# A two-helix minibinder for a Parcubacteria single-stranded DNA-binding protein

Target, a single-stranded DNA-binding protein from the Parcubacteria group: MILLSNLIITFMNKAQLIGNLTKDVELRNTQSGKIVGGVTLATNKTITDQAGNKNKQATFHNLVIWNKAAEILAQYAHKGSKIYVEGEISNRSYDKPDGTKGYVSEIIVQEFEFLDGKAPDGAEPRETTAAPRTAAAAPKKPVGESEQSGTEEISVKNIPF

Starting binder, 63 residues: SDDDADMDAEMREFERRMQAAFDELLKQGDFDLDEDNPDNNPSFQAWQAAFRRVMDEQFGADS

A model of the two together, with the target as the first chain:
Amino acid sequence: MILLSNLIITFMNKAQLIGNLTKDVELRNTQSGKIVGGVTLATNKTITDQAGNKNKQATFHNLVIWNKAAEILAQYAHKGSKIYVEGEISNRSYDKPDGTKGYVSEIIVQEFEFLDGKAPDGAEPRETTAAPRTAAAAPKKPVGESEQSGTEEISVKNIPF
Amino acid sequence: SDDDADMDAEMREFERRMQAAFDELLKQGDFDLDEDNPDNNPSFQAWQAAFRRVMDEQFGADS
Repeated sequence: MILLSNLIITFMNKAQLIGNLTKDVELRNTQSGKIVGGVTLATNKTITDQAGNKNKQATFHNLVIWNKAAEILAQYAHKGSKIYVEGEISNRSYDKPDGTKGYVSEIIVQEFEFLDGKAPDGAEPRETTAAPRTAAAAPKKPVGESEQSGTEEISVKNIPF
Repeated sequence: SDDDADMDAEMREFERRMQAAFDELLKQGDFDLDEDNPDNNPSFQAWQAAFRRVMDEQFGADS
């Protein structure tokens, strides 16, 4: 256990996100025979301004998924699907016109789970050896999107997918 | 394995290409992903087009 903890401490780049797909996954076959998928994930954050108004701010993450995981994601997920993703993140900042910072990111997906009940149970796509599920959102949910009550698609100011 | 090393190298190249594409988007004008919803946001559409273009150029156009 102690040696394993030391190995983990060396360096880690891992992000865990829950969000909705902005479109269907696009698959590509590389010349070396690998499959790669691309899609953008939207995550919401509620922001309270100084006047006490609550605003939603979306953050977008480009996902790159490899091989079997890409095929499964493309087969079972679609625009608006709610998923958990875990992977390595590259984050980029920029200056918005109002002088505040904006961010974009790309995630090399290592693991994902379907959260809207469309995925086959027990066929969860895992690309890591021991990646745990999120502590907050266990994916043992009944089928049916209504039980997750995705709020990200109820207004054009949220995440319109 | 050979697949893991191959994917690592391709992801480093992808990151370089995405950085260059993003730098070009920033030069073209005010960039703001928080302006309006994504369906009507030119910055979002340009960013998504750049992502798709880099994926196509690097990984092929079988999509």

The binder lays two helices across the target's β-strands. From helix 1, Met7, Met11 and Phe14 cover target Trp66, Val64 and Ile108, while Phe22 and Leu26 meet target Tyr94. From helix 2, Trp47, Phe51, Met55 and Phe59 span the surface between target Phe60 and Arg28. An acidic connecting loop passes target Lys96 and Pro97.

Every structure and outcome here comes from computation, not measurement. Each mutant is compared with the template, the best design so far, initially the starting binder.

## Mutant 1: L33M and D36I

In the connecting loop, Leu33 rests against target Val104 and hydrogen-bonds through its backbone to Tyr94; Asp36 has no stable contact. With both mutations in place, the binder is predicted to underperform the template badly. No reliable pose emerges, and the two effects cannot be separated.

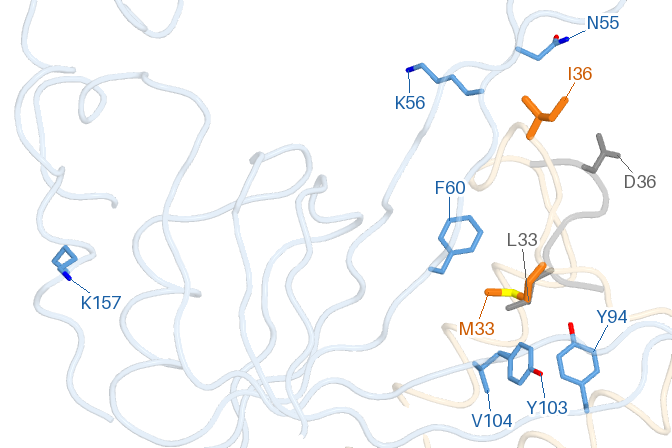
L33M and D36I near target Phe60, Tyr94 and Val104, with old side chains gray, new ones orange and target residues blue. Dashes in these pictures mark polar contacts in a single prediction; some don't hold up in repeat predictions, and the text doesn't count them.

## Mutant 2: E35P

Glu35, also in the loop, makes no lasting contact with the target. The proline variant is predicted to associate far less readily than the template. Pro35 does reach target Ala58 and Phe60, so the cost may lie in restricting the loop's backbone.

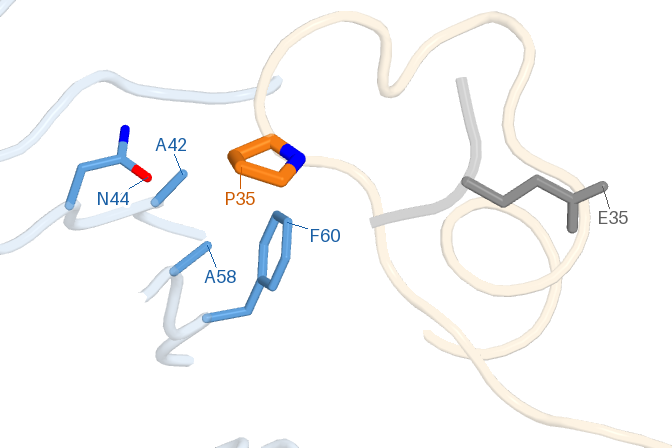
E35P beside target Ala58 and Phe60, with the old binder laid onto the new pose.

## Mutant 3: D30V and D34I

Loop residue Asp30 grazes target Pro97, while Asp34 hydrogen-bonds to Gln57 and forms a salt bridge with Lys96. The pair is likely very detrimental to binding, and the placement becomes uncertain. Isoleucine can make neither polar interaction, though Val30 may share the blame.

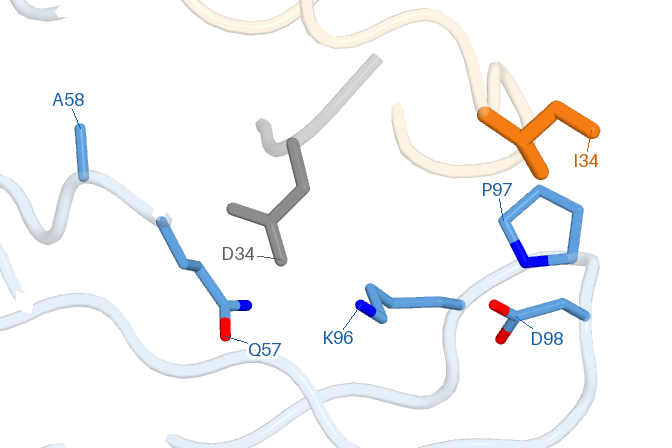
D34I near target Gln57 and Lys96, with the variant laid onto the earlier design's pose.

## Mutant 4: R52I

Arg52 on helix 2 pairs with target Glu26 but also lies near the like-charged Lys23. With isoleucine here, the binder is predicted to fall far below the template. Ile52 still touches Glu26, and binder Met55 gains contact with Gly37, but these apparently cannot replace the salt bridge.

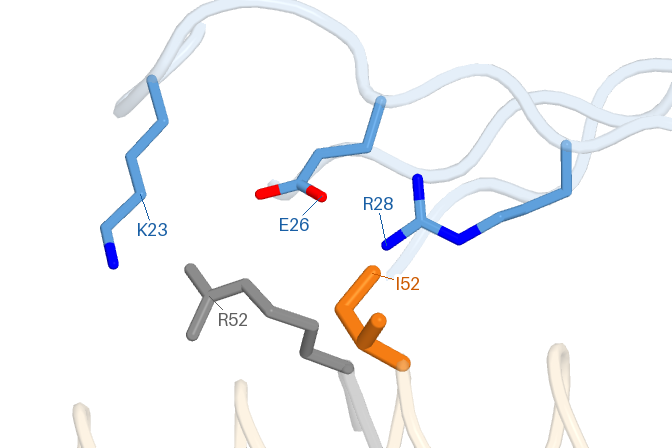
R52I with target Lys23, Glu26 and Arg28.

## Mutant 5: D32K and F44L

Asp32 in the loop lies against target Lys96 and Pro97, and Phe44 on helix 2 against Phe60. This variant is expected to associate far less readily, and has no dependable pose. A positive charge beside Lys96 or a lost aromatic contact could each explain it.

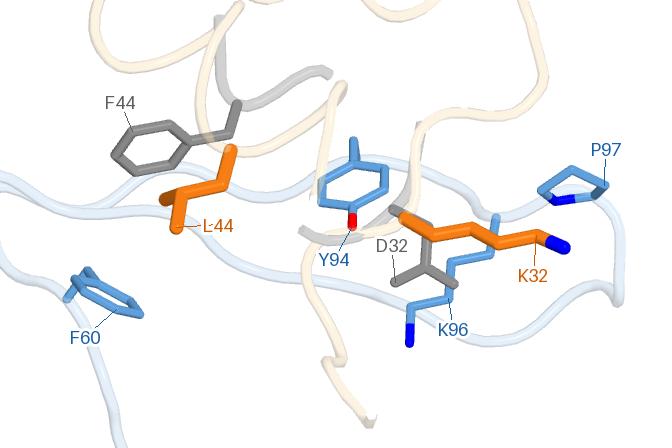
F44L and D32K with target Phe60, Lys96 and Pro97.

## Mutant 6: D3Y and D56R

Asp3 on helix 1 brushes target Lys34, and Asp56 on helix 2 forms a salt bridge with Arg28. Together the mutations are likely to harm binding severely. The complex is poorly defined; an arginine facing Arg28 would be repulsive, but that change is not tested alone.

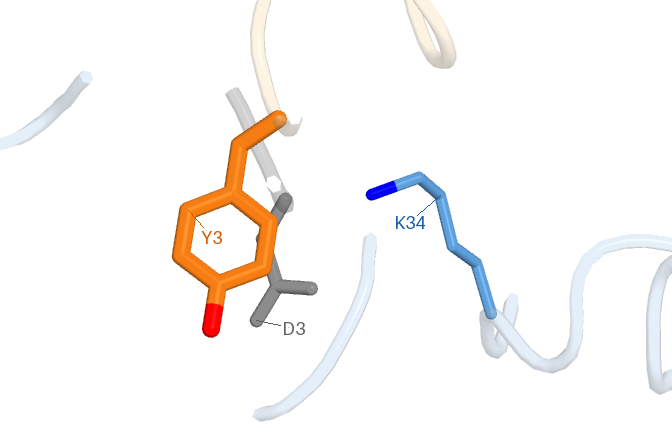
D3Y beside target Lys34.

## Mutant 7: D32Y and S63Q

Asp32 borders target Lys96 and Pro97, while the C-terminal Ser63 only skims Leu27 and Arg28. With these mutations, the binder is predicted to underperform the template. Tyr32 keeps both contacts and Gln63 grazes Leu27, but binder Asp34 loses its salt bridge to Lys96, which may account for the decline.

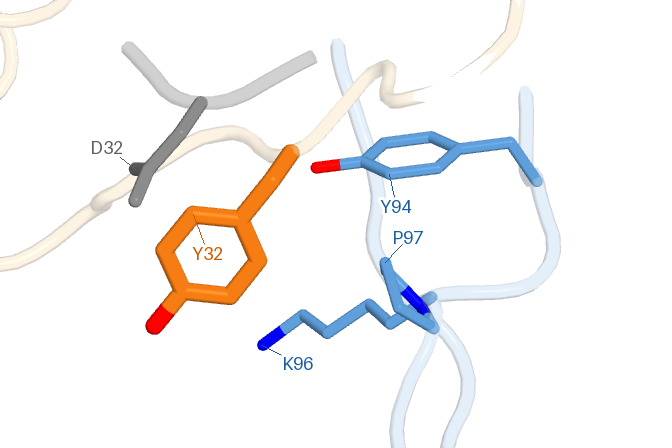
D32Y with target Tyr94, Lys96 and Pro97.

## Mutant 8: N37Q

Asn37 sits in the connecting loop without a persistent target contact. The glutamine variant is predicted to associate much less readily and cannot be placed reliably. The contacts do not explain this, although asparagine often supports turns through local hydrogen bonds.

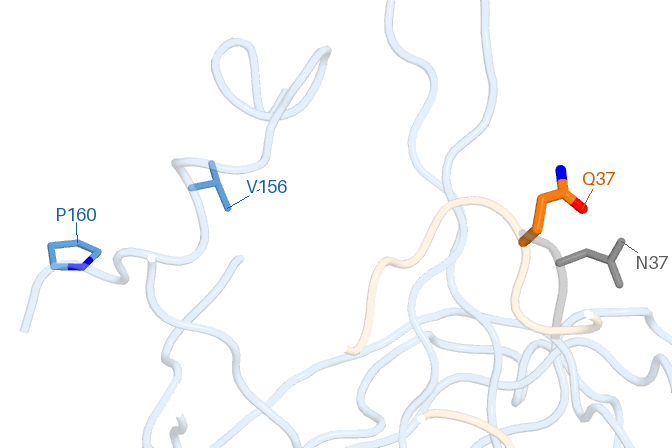
N37Q with target Val156 and Pro160.

## Mutant 9: D39N

Asp39 is another loop residue with no regular partner on the target. Neutralizing it is likely very detrimental to binding, and leaves the pose unresolved. Again the interface offers no explanation; the carboxylate may help organize the loop.

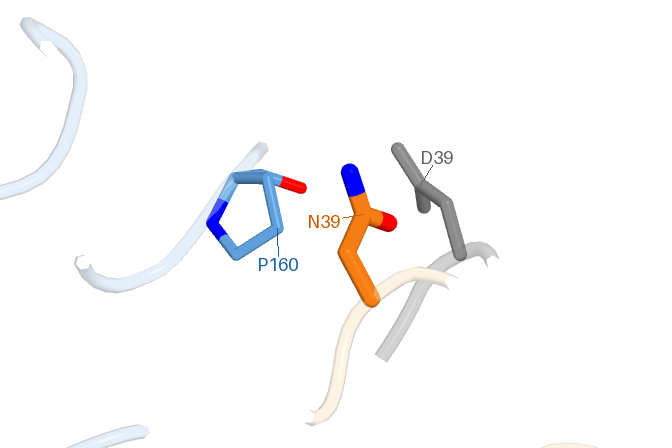
D39N near target Pro160, with the variant laid onto the earlier design's pose.

## Mutant 10: L33A and Q48D

Leu33 contacts target Val104 and Tyr94, and Gln48 on helix 2 hydrogen-bonds to Thr40 and Asn62. With both replaced, the binder is predicted to do far worse than the template, with no convincing pose. Either shorter side chain might fail to reach its partners.

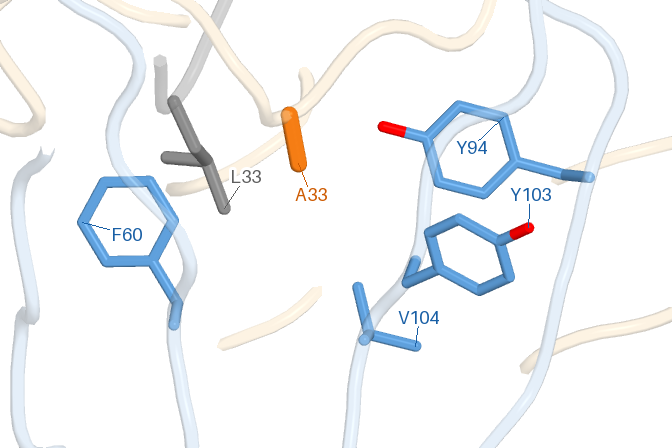
L33A with target Phe60, Tyr94 and Val104.

## Mutant 11: L26K and D56S

Leu26 on helix 1 leans on target Tyr94, and Asp56 pairs with Arg28. The variant is expected to associate far less readily, and its position is uncertain. It puts a charge at a hydrophobic contact and removes a salt bridge; either could matter.

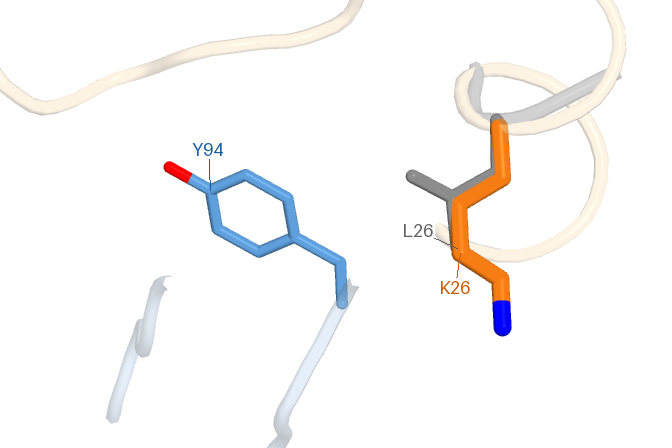
L26K beside target Tyr94, with the variant laid onto the earlier design's pose.

## Mutant 12: D30F and R52F

Asp30 lightly touches target Pro97, and Arg52 pairs with Glu26. The two phenylalanines are likely to impair binding greatly, and give no trustworthy pose. As with R52I, the salt bridge cannot form, though Phe30 may also contribute.

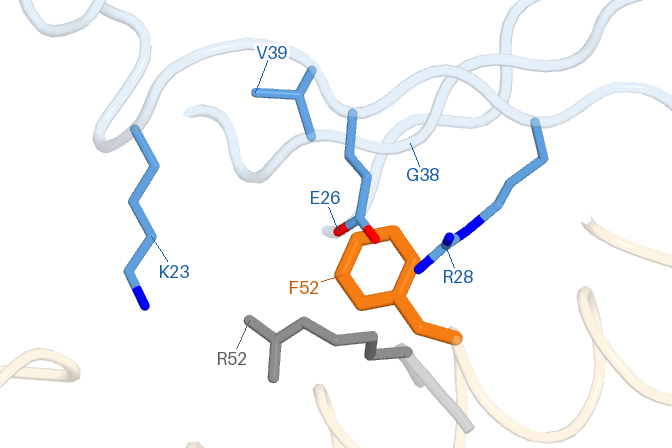
R52F with target Lys23, Glu26 and Arg28.

## Mutant 13: F51D

Phe51 on helix 2 covers target Gly38, Val39, Asn62 and Val64. With aspartate here, the binder is predicted to underperform by a wide margin, and no clear pose remains. Glycine leaves room for a ring against the sheet, a space that a small, charged side chain probably fills poorly.

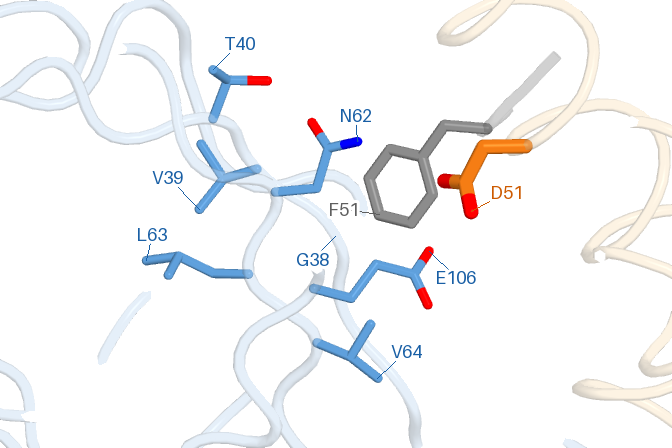
F51D with target Gly38, Val39, Asn62 and Val64.

## Mutant 14: D30N and F44Q

Asp30 is at the edge of target Pro97, and Phe44 contacts Phe60. This variant is predicted to associate much less readily, without a settled pose. Losing the aromatic pairing is a plausible cause, but neither position is ever mutated alone.

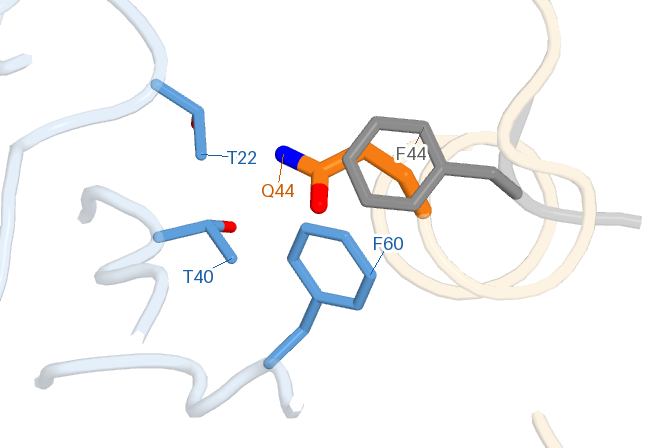
F44Q near target Thr40 and Phe60, with the variant laid onto the earlier design's pose.

## Mutant 15: D6E and F51L

Asp6 on helix 1 just reaches target Lys34, while Phe51 lies over Gly38 and its neighbours. The combination is likely very detrimental to binding, and the placement is unreliable. Alongside F51D, this suggests that hydrophobicity without the ring is insufficient, although D6E confounds the comparison.

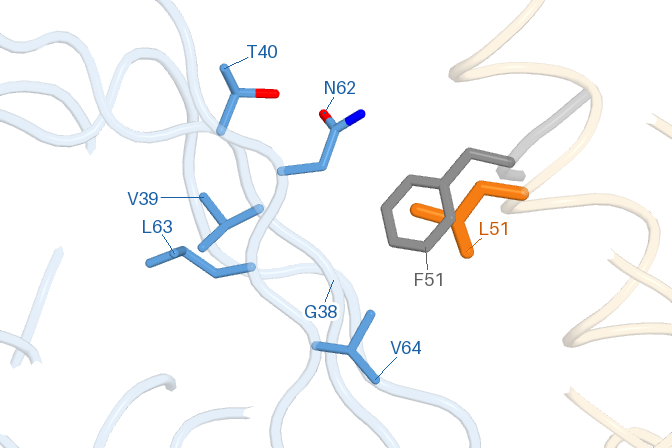
F51L with target Gly38, Val39, Asn62 and Val64.

## Mutant 16: E10A and A61P

Glu10 on helix 1 rests against target Trp66, and Ala61 in the C-terminal tail has no stable contact. With both mutations in place, the binder is predicted to outperform the template, and this mutant replaces it.

Ala10 still touches Trp66, and Pro61 brushes Leu27 and Arg28. Binder Asp62 now meets Glu26, and Ser63 hydrogen-bonds to the Leu27 backbone, including a backbone-to-backbone bond. Proline may steer the tail onto this strand, and alanine may suit the tryptophan better than a charge does, but neither can be credited alone.

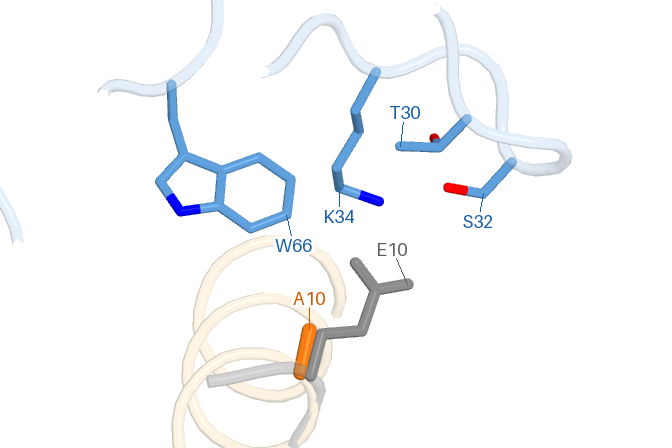
E10A with target Lys34 and Trp66.

## Mutant 17: E35P

In the new template, Glu35 still has no lasting target contact. The proline variant is predicted to associate less readily than this template. Pro35 finds no steady partner, and binder Phe59 loses contact with target Arg28. A stiffened loop that shifts the binder would fit both E35P results.

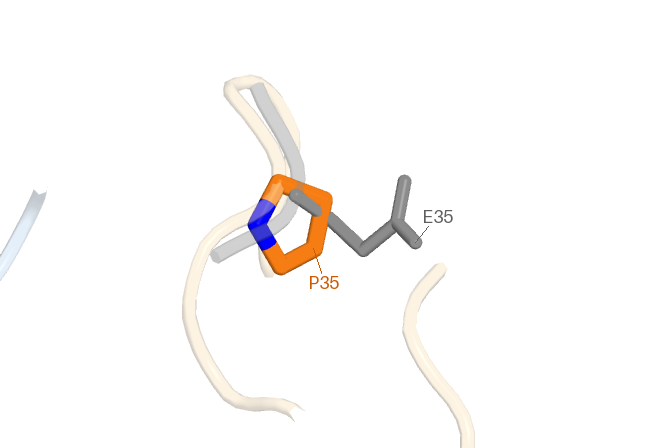
E35P, with no target residue close enough to be drawn.

## Mutant 18: D62A

Asp62 in the tail now lies against target Glu26, bringing two negative charges together. Changing it to alanine is likely beneficial for binding, and the mutation is kept. Ala62 contacts both Glu26 and Arg28, and binder Asp30 settles against Pro97. Relief of charge repulsion is the simplest explanation.

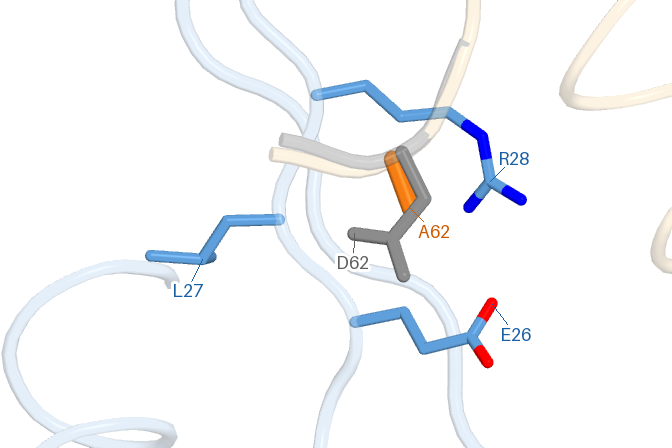
D62A with target Glu26, Leu27 and Arg28.

## The final design

The best design carries E10A, A61P and D62A. Its modelled interface is confident, and it is predicted to bind far better than the starting binder.

Final sequence: SDDDADMDAAMREFERRMQAAFDELLKQGDFDLDEDNPDNNPSFQAWQAAFRRVMDEQFGPAS

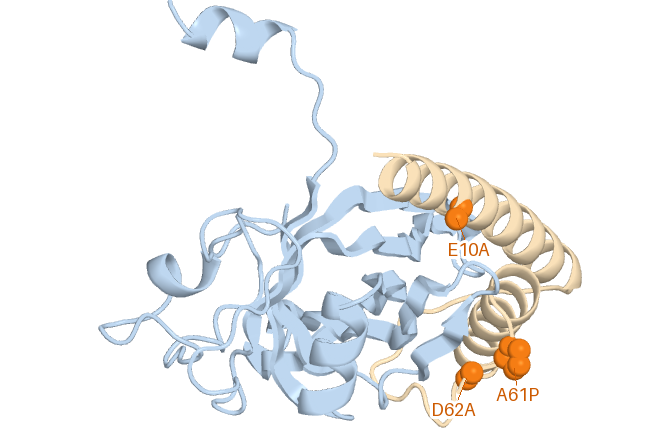
The final complex, with the target pale blue, the binder pale orange and side chains that differ from the start as orange spheres.

## What this target wants

The predictions favor a broad hydrophobic face across the strands, with phenylalanine at binder position 51 over target Gly38 and Val64. Met7, Met11, Phe14, Phe22, Trp47, Met55 and Phe59 supply much of the remaining contact, though none is mutated. Leu26, Leu33 and Phe44 look worth keeping, on evidence from paired mutations only.

Around that face, they favor complementary polar groups: binder Arg52 for target Glu26 and, less directly shown, Asp56 for Arg28, Asp34 for Lys96, and Gln48 for Thr40 and Asn62. Alanine at 10 together with proline at 61, and a small neutral residue at 62, suit a pose in which the tail hydrogen-bonds to target Leu27.

They disfavor an acid beside target Glu26, a charge at binder position 51 and proline at 35. Even conservative changes to binder Asn37 and Asp39 are predicted to be costly, so a loop residue without target contacts should not be assumed free to vary.